Client: The target is TonB from Hymenobacter, possibly a single domain of it, and the binder is an antibody Fv.

Target: MPVYKDGGGEGLMRFIAANTRYPAGHHESGKVFISFVITETGKVTAVYLQRGLGKPFDEEAVRVVKLLGDFTPYVERGIPSKISYTVPVFFPPKRK

Starting design: VH: DVQLQESGPSLVKPSQTLSLTCSVTGDFFLINIWSWIRKFPGNRLEYMGYVIVFDFIDYNPSLKSRISITRDTSKNQYYLDLNSVTTEDTATYYCANMPQFYWGQGTLVTVSA VL: DIVLTQSPATLSVTPGNSVSLSCRASQSISFYFHWYQQKSHESPRLLIKYADEIHSGIPSRFRGRGRGTRFRLSINSVETEDFGMYFCQQEADYPDTFGGGTKLEIK

Predicted starting complex, target first:
Amino acid sequence: MPVYKDGGGEGLMRFIAANTRYPAGHHESGKVFISFVITETGKVTAVYLQRGLGKPFDEEAVRVVKLLGDFTPYVERGIPSKISYTVPVFFPPKRK
Amino acid sequence: DVQLQESGPSLVKPSQTLSLTCSVTGDFFLINIWSWIRKFPGNRLEYMGYVIVFDFIDYNPSLKSRISITRDTSKNQYYLDLNSVTTEDTATYYCANMPQFYWGQGTLVTVSA
Amino acid sequence: DIVLTQSPATLSVTPGNSVSLSCRASQSISFYFHWYQQKSHESPRLLIKYADEIHSGIPSRFRGRGRGTRFRLSINSVETEDFGMYFCQQEADYPDTFGGGTKLEIK
Repeated sequence: MPVYKDGGGEGLMRFIAANTRYPAGHHESGKVFISFVITETGKVTAVYLQRGLGKPFDEEAVRVVKLLGDFTPYVERGIPSKISYTVPVFFPPKRK
Repeated sequence: DVQLQESGPSLVKPSQTLSLTCSVTGDFFLINIWSWIRKFPGNRLEYMGYVIVFDFIDYNPSLKSRISITRDTSKNQYYLDLNSVTTEDTATYYCANMPQFYWGQGTLVTVSA
Repeated sequence: DIVLTQSPATLSVTPGNSVSLSCRASQSISFYFHWYQQKSHESPRLLIKYADEIHSGIPSRFRGRGRGTRFRLSINSVETEDFGMYFCQQEADYPDTFGGGTKLEIK
């Protein structure tokens, strides 16, 4: 199974929260779902909006997910394979 | 399209573990935020927990001591275990894909002696 | 937890008439709010997402509106296929919660 190299699932969600900027002049709460592909080498690519909250939030969510570092590759029957993944990006970001 | 099917026993005795499987078919490319939701008699719906990322699962606090959600990506299956059930756990259980608003057909589980 | 209060609990209507269902949130949730329909022995069906956006494949007689704490679902000229349960849902804060439902039944 793919694992985010910088701290697994907890590290992934922490990275997203730390790098998400709340759009100025807004007060909405919610989450944006962003999909992406983890390549055979563990690289993040094909980032797109799965389900949004509106333009300024959606653009920020896509930007943050594009900043993600590498995962370990998905291996199926001994062969590195592509796999799609979806993560929530919270607004306002949920920081410690 | 993605299709979801719940499976497991329809009758469980009190104090036992309720175990359900969600089988996913269709476009595998679009999935990985999955939840278990249950509908009680009287139509109350409750989110039980979410698989947010592969190894990060967020449970409803009211169930945290009794619930386990796991997955097998090679089989496209998600599993629910609810320990120490009582008659108050009688409900229709659904698996759902949150980003795409897909719901399974649901399976009624009755907890009775 | 955010509490969603639906009203009325039951609404009886003759087909052809129009109805409106209400859902109130215990705190502001902006518009991260959805409406579902559920008929007997079926899974929930998404009708309206984000308070007012009709989901693909849903008849235009369904309309949602609202923002913040007060939300309404309107059904213009109810058809016999519209009878069943209607639930509101919020996804603004964790955990997601649902309203208690409104039963739409034939008069």

How does the antibody sit?

Consultant: Every structure and outcome here is computed, and none is measured. With each chain numbered sequentially, heavy-chain CDR1 and CDR2 cover the target's strand from Tyr85 to Pro88 and its helix around Met13. Heavy-chain CDR3 meets target Phe33, Gln50 and Arg51. The light chain faces target Glu28 to Lys31 and forms salt bridges with Lys31 and Arg51.

Client: What does light-chain glutamate 91 to threonine, in CDR3, do?

Consultant: Predicted affinity falls. Glu91 lies against target Lys31 and pairs with Arg51, whereas the variant finds no reliable placement. Short, neutral threonine probably cannot satisfy this basic patch.

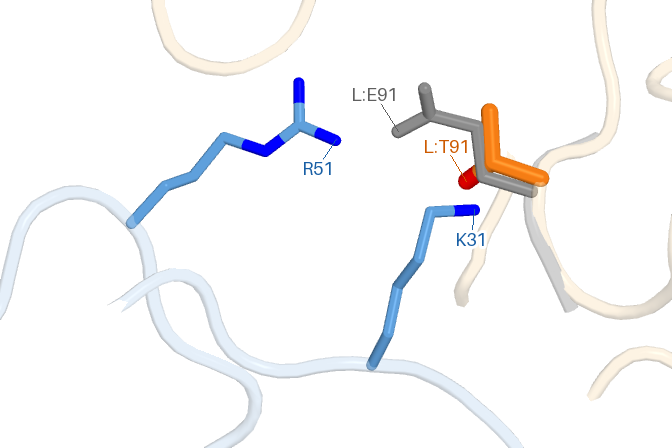
Light-chain glutamate 91 to threonine, overlaid on the earlier pose, with the old side chain gray, the new one orange and target Lys31 and Arg51 blue. Dashes in these pictures mark polar contacts in a single prediction; the text follows the consensus of the predictions, so the two can differ.

Client: And heavy-chain isoleucine 52 to leucine with phenylalanine 56 to leucine, in CDR2?

Consultant: Predicted binding is essentially unchanged. Ile52 rests on target Met13 and Pro88, while Leu52 only grazes Thr86 and Pro88. Leu56 keeps the contacts with target Gly9 and Met13, suggesting that a ring is optional there.

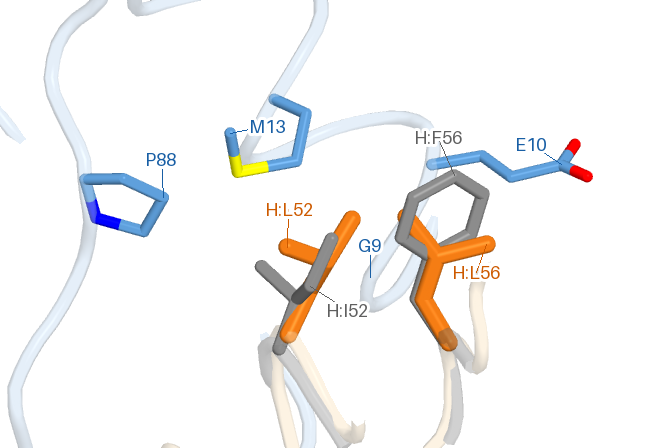
Heavy-chain isoleucine 52 and phenylalanine 56 to leucine, with target Gly9, Glu10, Met13 and Pro88.

Client: What about heavy-chain proline 99 to aspartate, in CDR3, with light-chain tyrosine 32 to threonine, in CDR1?

Consultant: The modelled interface improves, and this becomes the running best. Pro99 leans on target Phe33; Asp99 makes a backbone hydrogen bond to Arg51, perhaps because, unlike proline, it has an amide hydrogen. Thr32 trades tyrosine's contacts with target Gly30, Lys31 and Leu53 for a hydrogen bond to the Ser29 backbone. Light-chain Tyr50 also gains one to Arg51. Neither mutation can be credited alone.

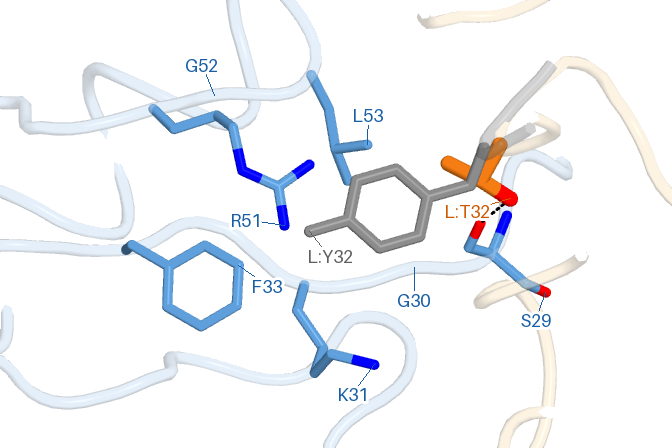
Light-chain tyrosine 32 to threonine, with target Ser29 to Lys31, Phe33 and Arg51 to Leu53.

Client: How does light-chain glutamate 91 to tryptophan fare?

Consultant: Predicted affinity falls sharply, and no dependable pose emerges. Like threonine, tryptophan removes the charge beside target Lys31 and Arg51, and its bulk may add crowding.

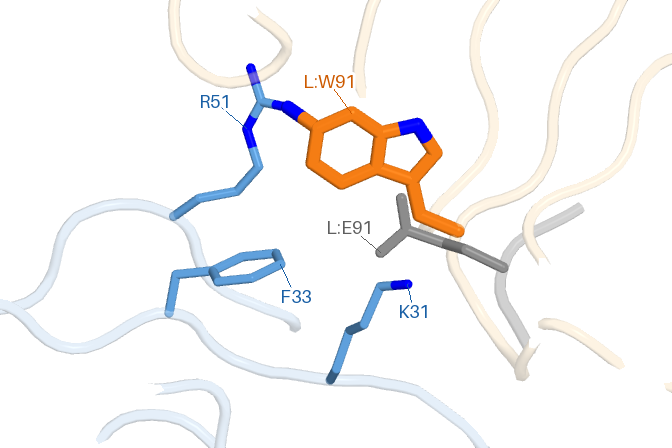
Light-chain glutamate 91 to tryptophan, with target Lys31, Phe33 and Arg51.

Client: Heavy-chain phenylalanine 29 to leucine with isoleucine 33 to phenylalanine, in CDR1?

Consultant: The pair is predicted to be damaging. Phe29 only brushes target Ser84, but Ile33 fits against Phe33 and Pro88. A ring may be too large there, though the variant's uncertain placement leaves either mutation suspect.

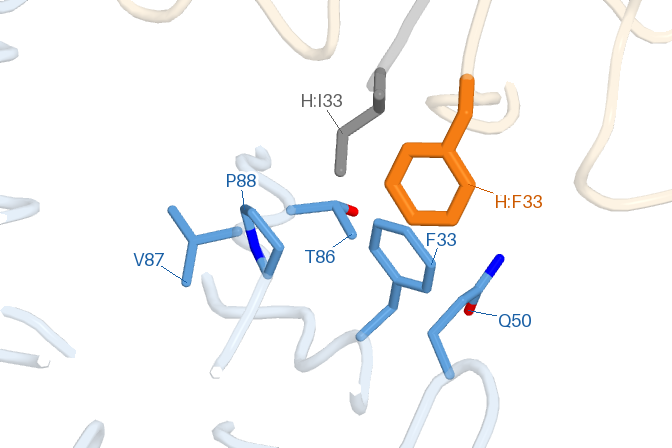
Heavy-chain isoleucine 33 to phenylalanine, with target Phe33, Gln50 and Thr86 to Pro88.

Client: Light-chain serine 30 to asparagine, in CDR1?

Consultant: The modelled interface deteriorates. Asparagine keeps serine's contact with target Glu28 and adds a hydrogen bond to the His27 backbone. However, light-chain Arg67 loses its salt bridge to Glu28, and heavy-chain Asp99 its bond to Arg51, which may outweigh the gain.

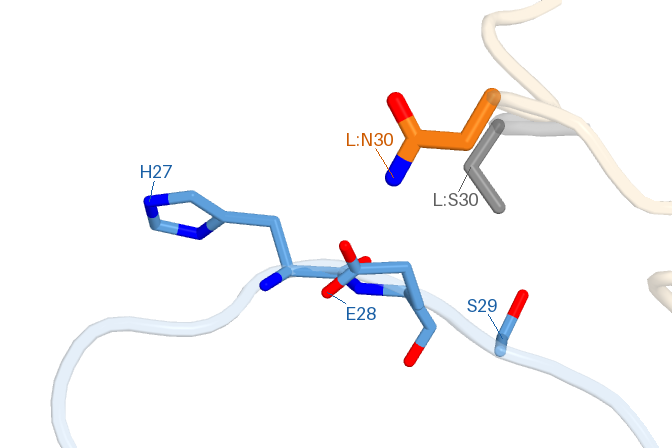
Light-chain serine 30 to asparagine, with target His27, Glu28 and Ser29.

Client: What happens with light-chain tyrosine 94 to asparagine, in CDR3?

Consultant: The mutation is predicted to be tolerated, and the running best stays. Tyrosine's contact with target Lys94 fades, while heavy-chain Asp99 picks up target Gln50 and light-chain Tyr50 picks up Leu53, possibly compensating.

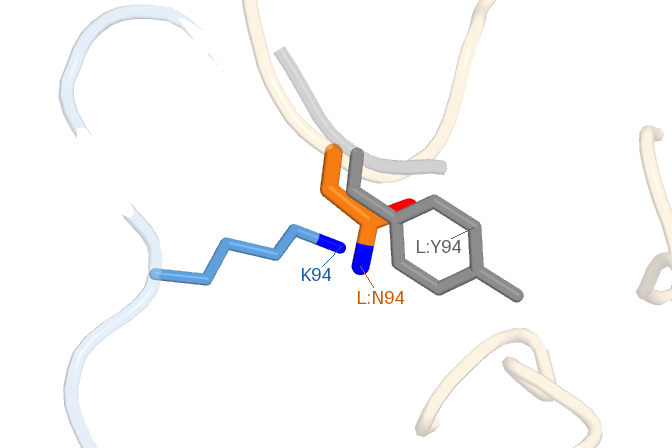
Light-chain tyrosine 94 to asparagine, with target Lys94.

Client: And light-chain alanine 92 to serine, in the same loop?

Consultant: Predicted binding is reduced. Alanine rests on target Ser29; serine instead bonds to Gly30, backbone to backbone. Light-chain Thr32 gains target Leu53, but heavy-chain Ile52, Phe56 and Thr73 lose Met13, Glu10 and Met1 respectively. The light chain seems to gain at the heavy chain's expense.

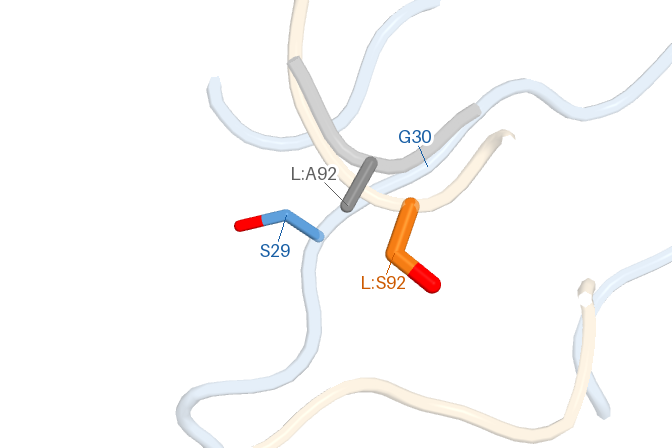
Light-chain alanine 92 to serine, with target Ser29 and Gly30.

Client: Light-chain aspartate 96 to asparagine, also in CDR3?

Consultant: Predicted affinity falls, with no convincing pose. Asp96 forms a salt bridge with target Lys31. Asparagine is similar in size but neutral, so the charge probably matters.

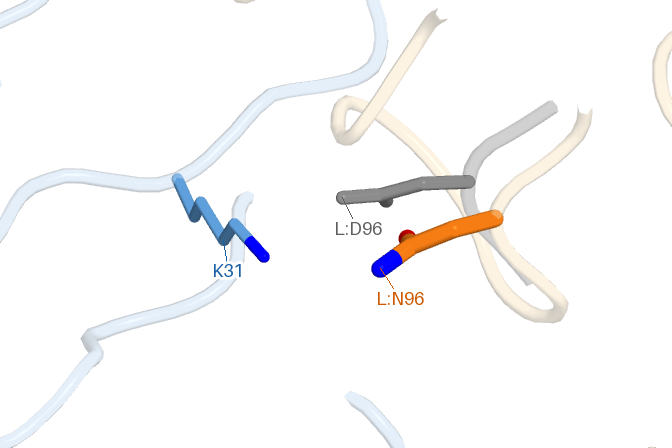
Light-chain aspartate 96 to asparagine, with target Lys31.

Client: What about light-chain serine 30 to alanine with aspartate 96 to glutamate?

Consultant: Together they are predicted to be damaging, and the placement becomes uncertain. Ser30 touches target Glu28, and Asp96 pairs with Lys31. Glutamate's extra length might misplace the charge, but losing serine's hydroxyl could also be responsible.

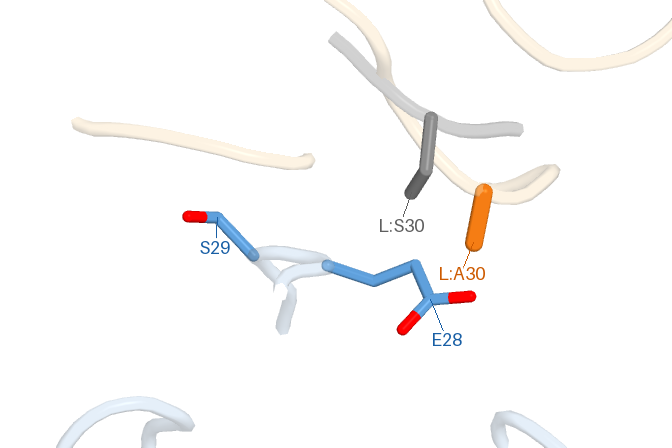
Light-chain serine 30 to alanine, with target Glu28 and Ser29.

Client: Heavy-chain phenylalanine 54 to arginine, in CDR2?

Consultant: Predicted binding is greatly reduced, with no reliable pose. Phe54 has no persistent contact in the running best, so contacts don't explain this. In the starting design it lies on target Met1 and Tyr85, a hydrophobic surface that may resist a charge.

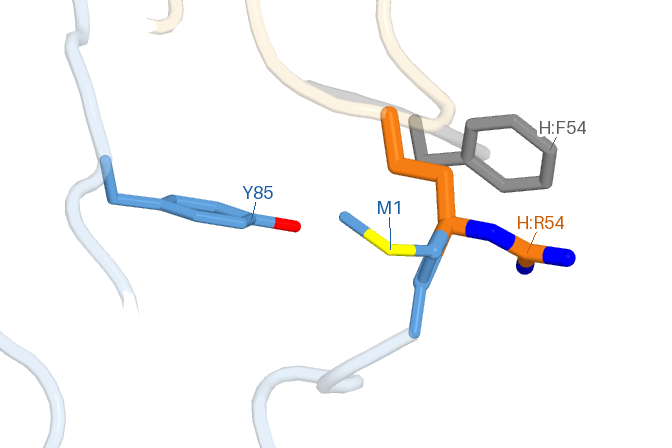
Heavy-chain phenylalanine 54 to arginine, with target Met1 and Tyr85.

Client: Light-chain phenylalanine 31 to serine, in CDR1, with tyrosine 94 to alanine?

Consultant: The modelled interface deteriorates severely, leaving no trustworthy arrangement. Phe31 covers target Glu28 and Leu53, and Tyr94 meets Lys94. Since asparagine is tolerated at 94, losing Phe31 is the likelier cause, though it isn't isolated.

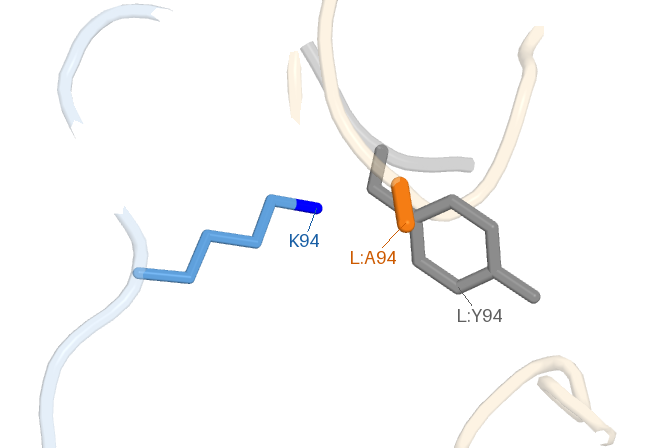
Light-chain tyrosine 94 to alanine, with target Lys94.

Client: How about heavy-chain asparagine 32 to glycine, in CDR1?

Consultant: Predicted affinity falls. Asn32 just grazes target Thr86, and glycine makes no lasting contact. Heavy-chain Ile31 gains target Ser84, and the light chain gains Gly30 and Leu53, but the heavy-chain contacts with Met1, Glu10 and Met13 disappear. Glycine may loosen the loop.

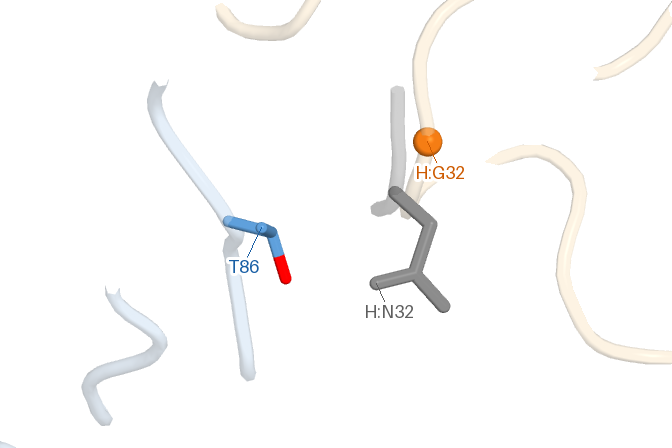
Heavy-chain asparagine 32 to glycine, with target Thr86.

Client: Light-chain serine 30 to glutamate?

Consultant: Predicted binding is about the same, so it isn't kept. Serine touches target Glu28, whereas glutamate has no stable partner and the antibody sits differently. Like charges may repel, but the changed pose makes interpretation doubtful.

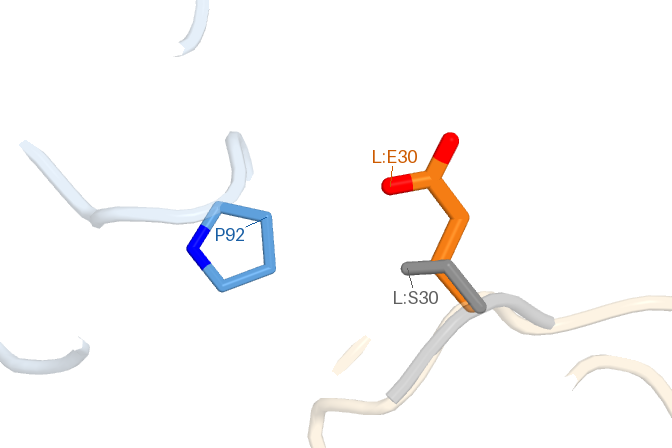
Light-chain serine 30 to glutamate, the old binder overlaid on the new pose, with target Pro92.

Client: Heavy-chain phenylalanine 56 to methionine?

Consultant: This is predicted to be advantageous and becomes the running best. Both side chains touch target Gly9, Glu10 and Met13, so the contacts give no explanation. Flexible methionine may follow the helix surface more closely.

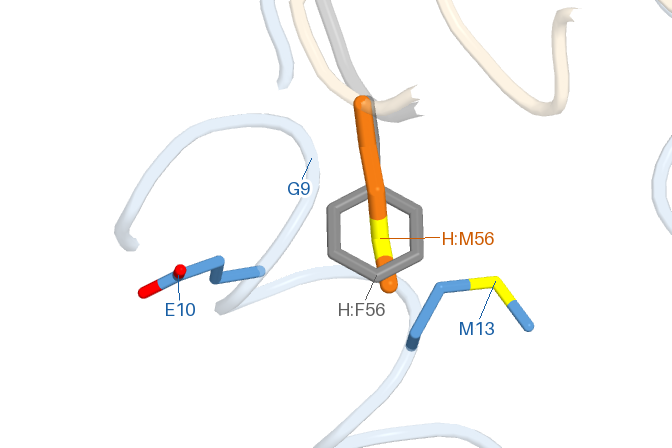
Heavy-chain phenylalanine 56 to methionine, with target Gly9, Glu10 and Met13.

Client: And heavy-chain aspartate 99 to valine?

Consultant: Predicted affinity rises, and the mutation is carried forward. Valine keeps the backbone bond to target Arg51 and the contact with Phe33, exchanging Thr86 for Gln50. Heavy-chain Ile31 loses target Ile83 and Tyr85, and Ile33 loses Pro88. Even so, a nonpolar group appears to suit Phe33 better than a charge.

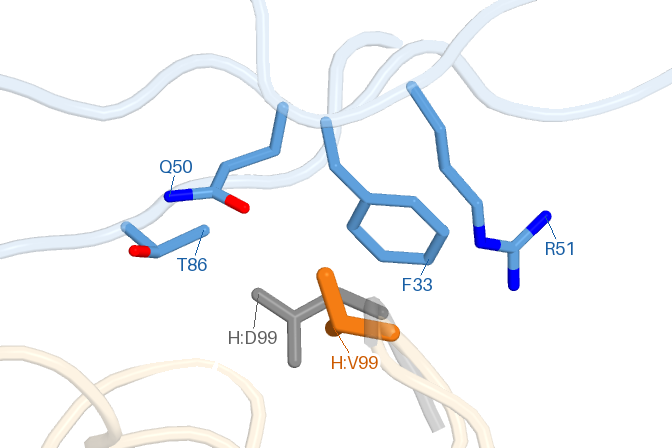
Heavy-chain aspartate 99 to valine, with target Phe33, Gln50, Arg51 and Thr86.

Client: Heavy-chain phenylalanine 54 to leucine?

Consultant: Predicted binding is effectively unchanged, and the running best stands. Here both residues lie on target Met1 and Tyr85, and leucine adds a backbone hydrogen bond to Tyr85. Heavy-chain Val53 gains target Met13 and light-chain Tyr50 settles against Arg51, while heavy-chain Met56 loses Gly9. Hydrophobicity seems to matter more than the ring.

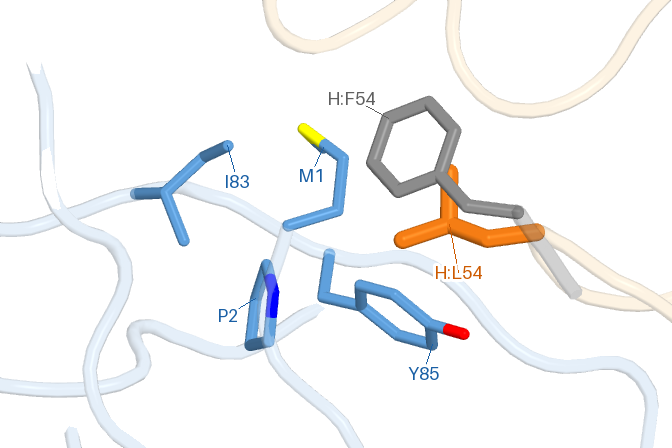
Heavy-chain phenylalanine 54 to leucine, with target Met1, Pro2, Ile83 and Tyr85.

Client: Which design is best overall?

Consultant: The one with heavy-chain Met56 and Val99 and light-chain Thr32. Its predicted binding is greatly improved over the start, although the modelled interface is only moderately certain.

Final design: VH: DVQLQESGPSLVKPSQTLSLTCSVTGDFFLINIWSWIRKFPGNRLEYMGYVIVFDMIDYNPSLKSRISITRDTSKNQYYLDLNSVTTEDTATYYCANMVQFYWGQGTLVTVSA VL: DIVLTQSPATLSVTPGNSVSLSCRASQSISFTFHWYQQKSHESPRLLIKYADEIHSGIPSRFRGRGRGTRFRLSINSVETEDFGMYFCQQEADYPDTFGGGTKLEIK

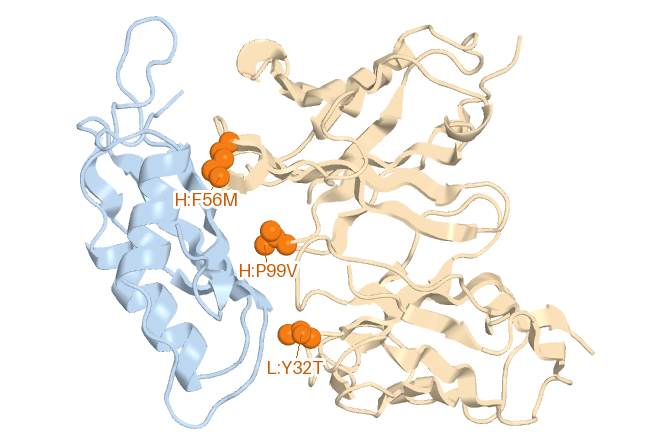
The final complex, with the target pale blue, the binder pale orange and side chains that differ from the start as orange spheres.

Client: So what does this target want?

Consultant: The predictions favor acidic light-chain Glu91 and Asp96 facing target Lys31 and Arg51, with Tyr50 hydrogen-bonding to Arg51, Ala92 beside Ser29, and probably Phe31 over Leu53. On the heavy chain, they favor Asn32 along the Thr86 strand and nonpolar side chains nearby: phenylalanine or leucine at 54 against Tyr85, methionine at 56 on the helix, and valine at 99 against Phe33, its backbone bonded to Arg51.

They argue against neutralizing either acid, arginine at heavy-chain 54, glycine at heavy-chain 32 and, less certainly, a ring at heavy-chain 33. They also disfavor adding a local hydrogen bond at the cost of contacts elsewhere.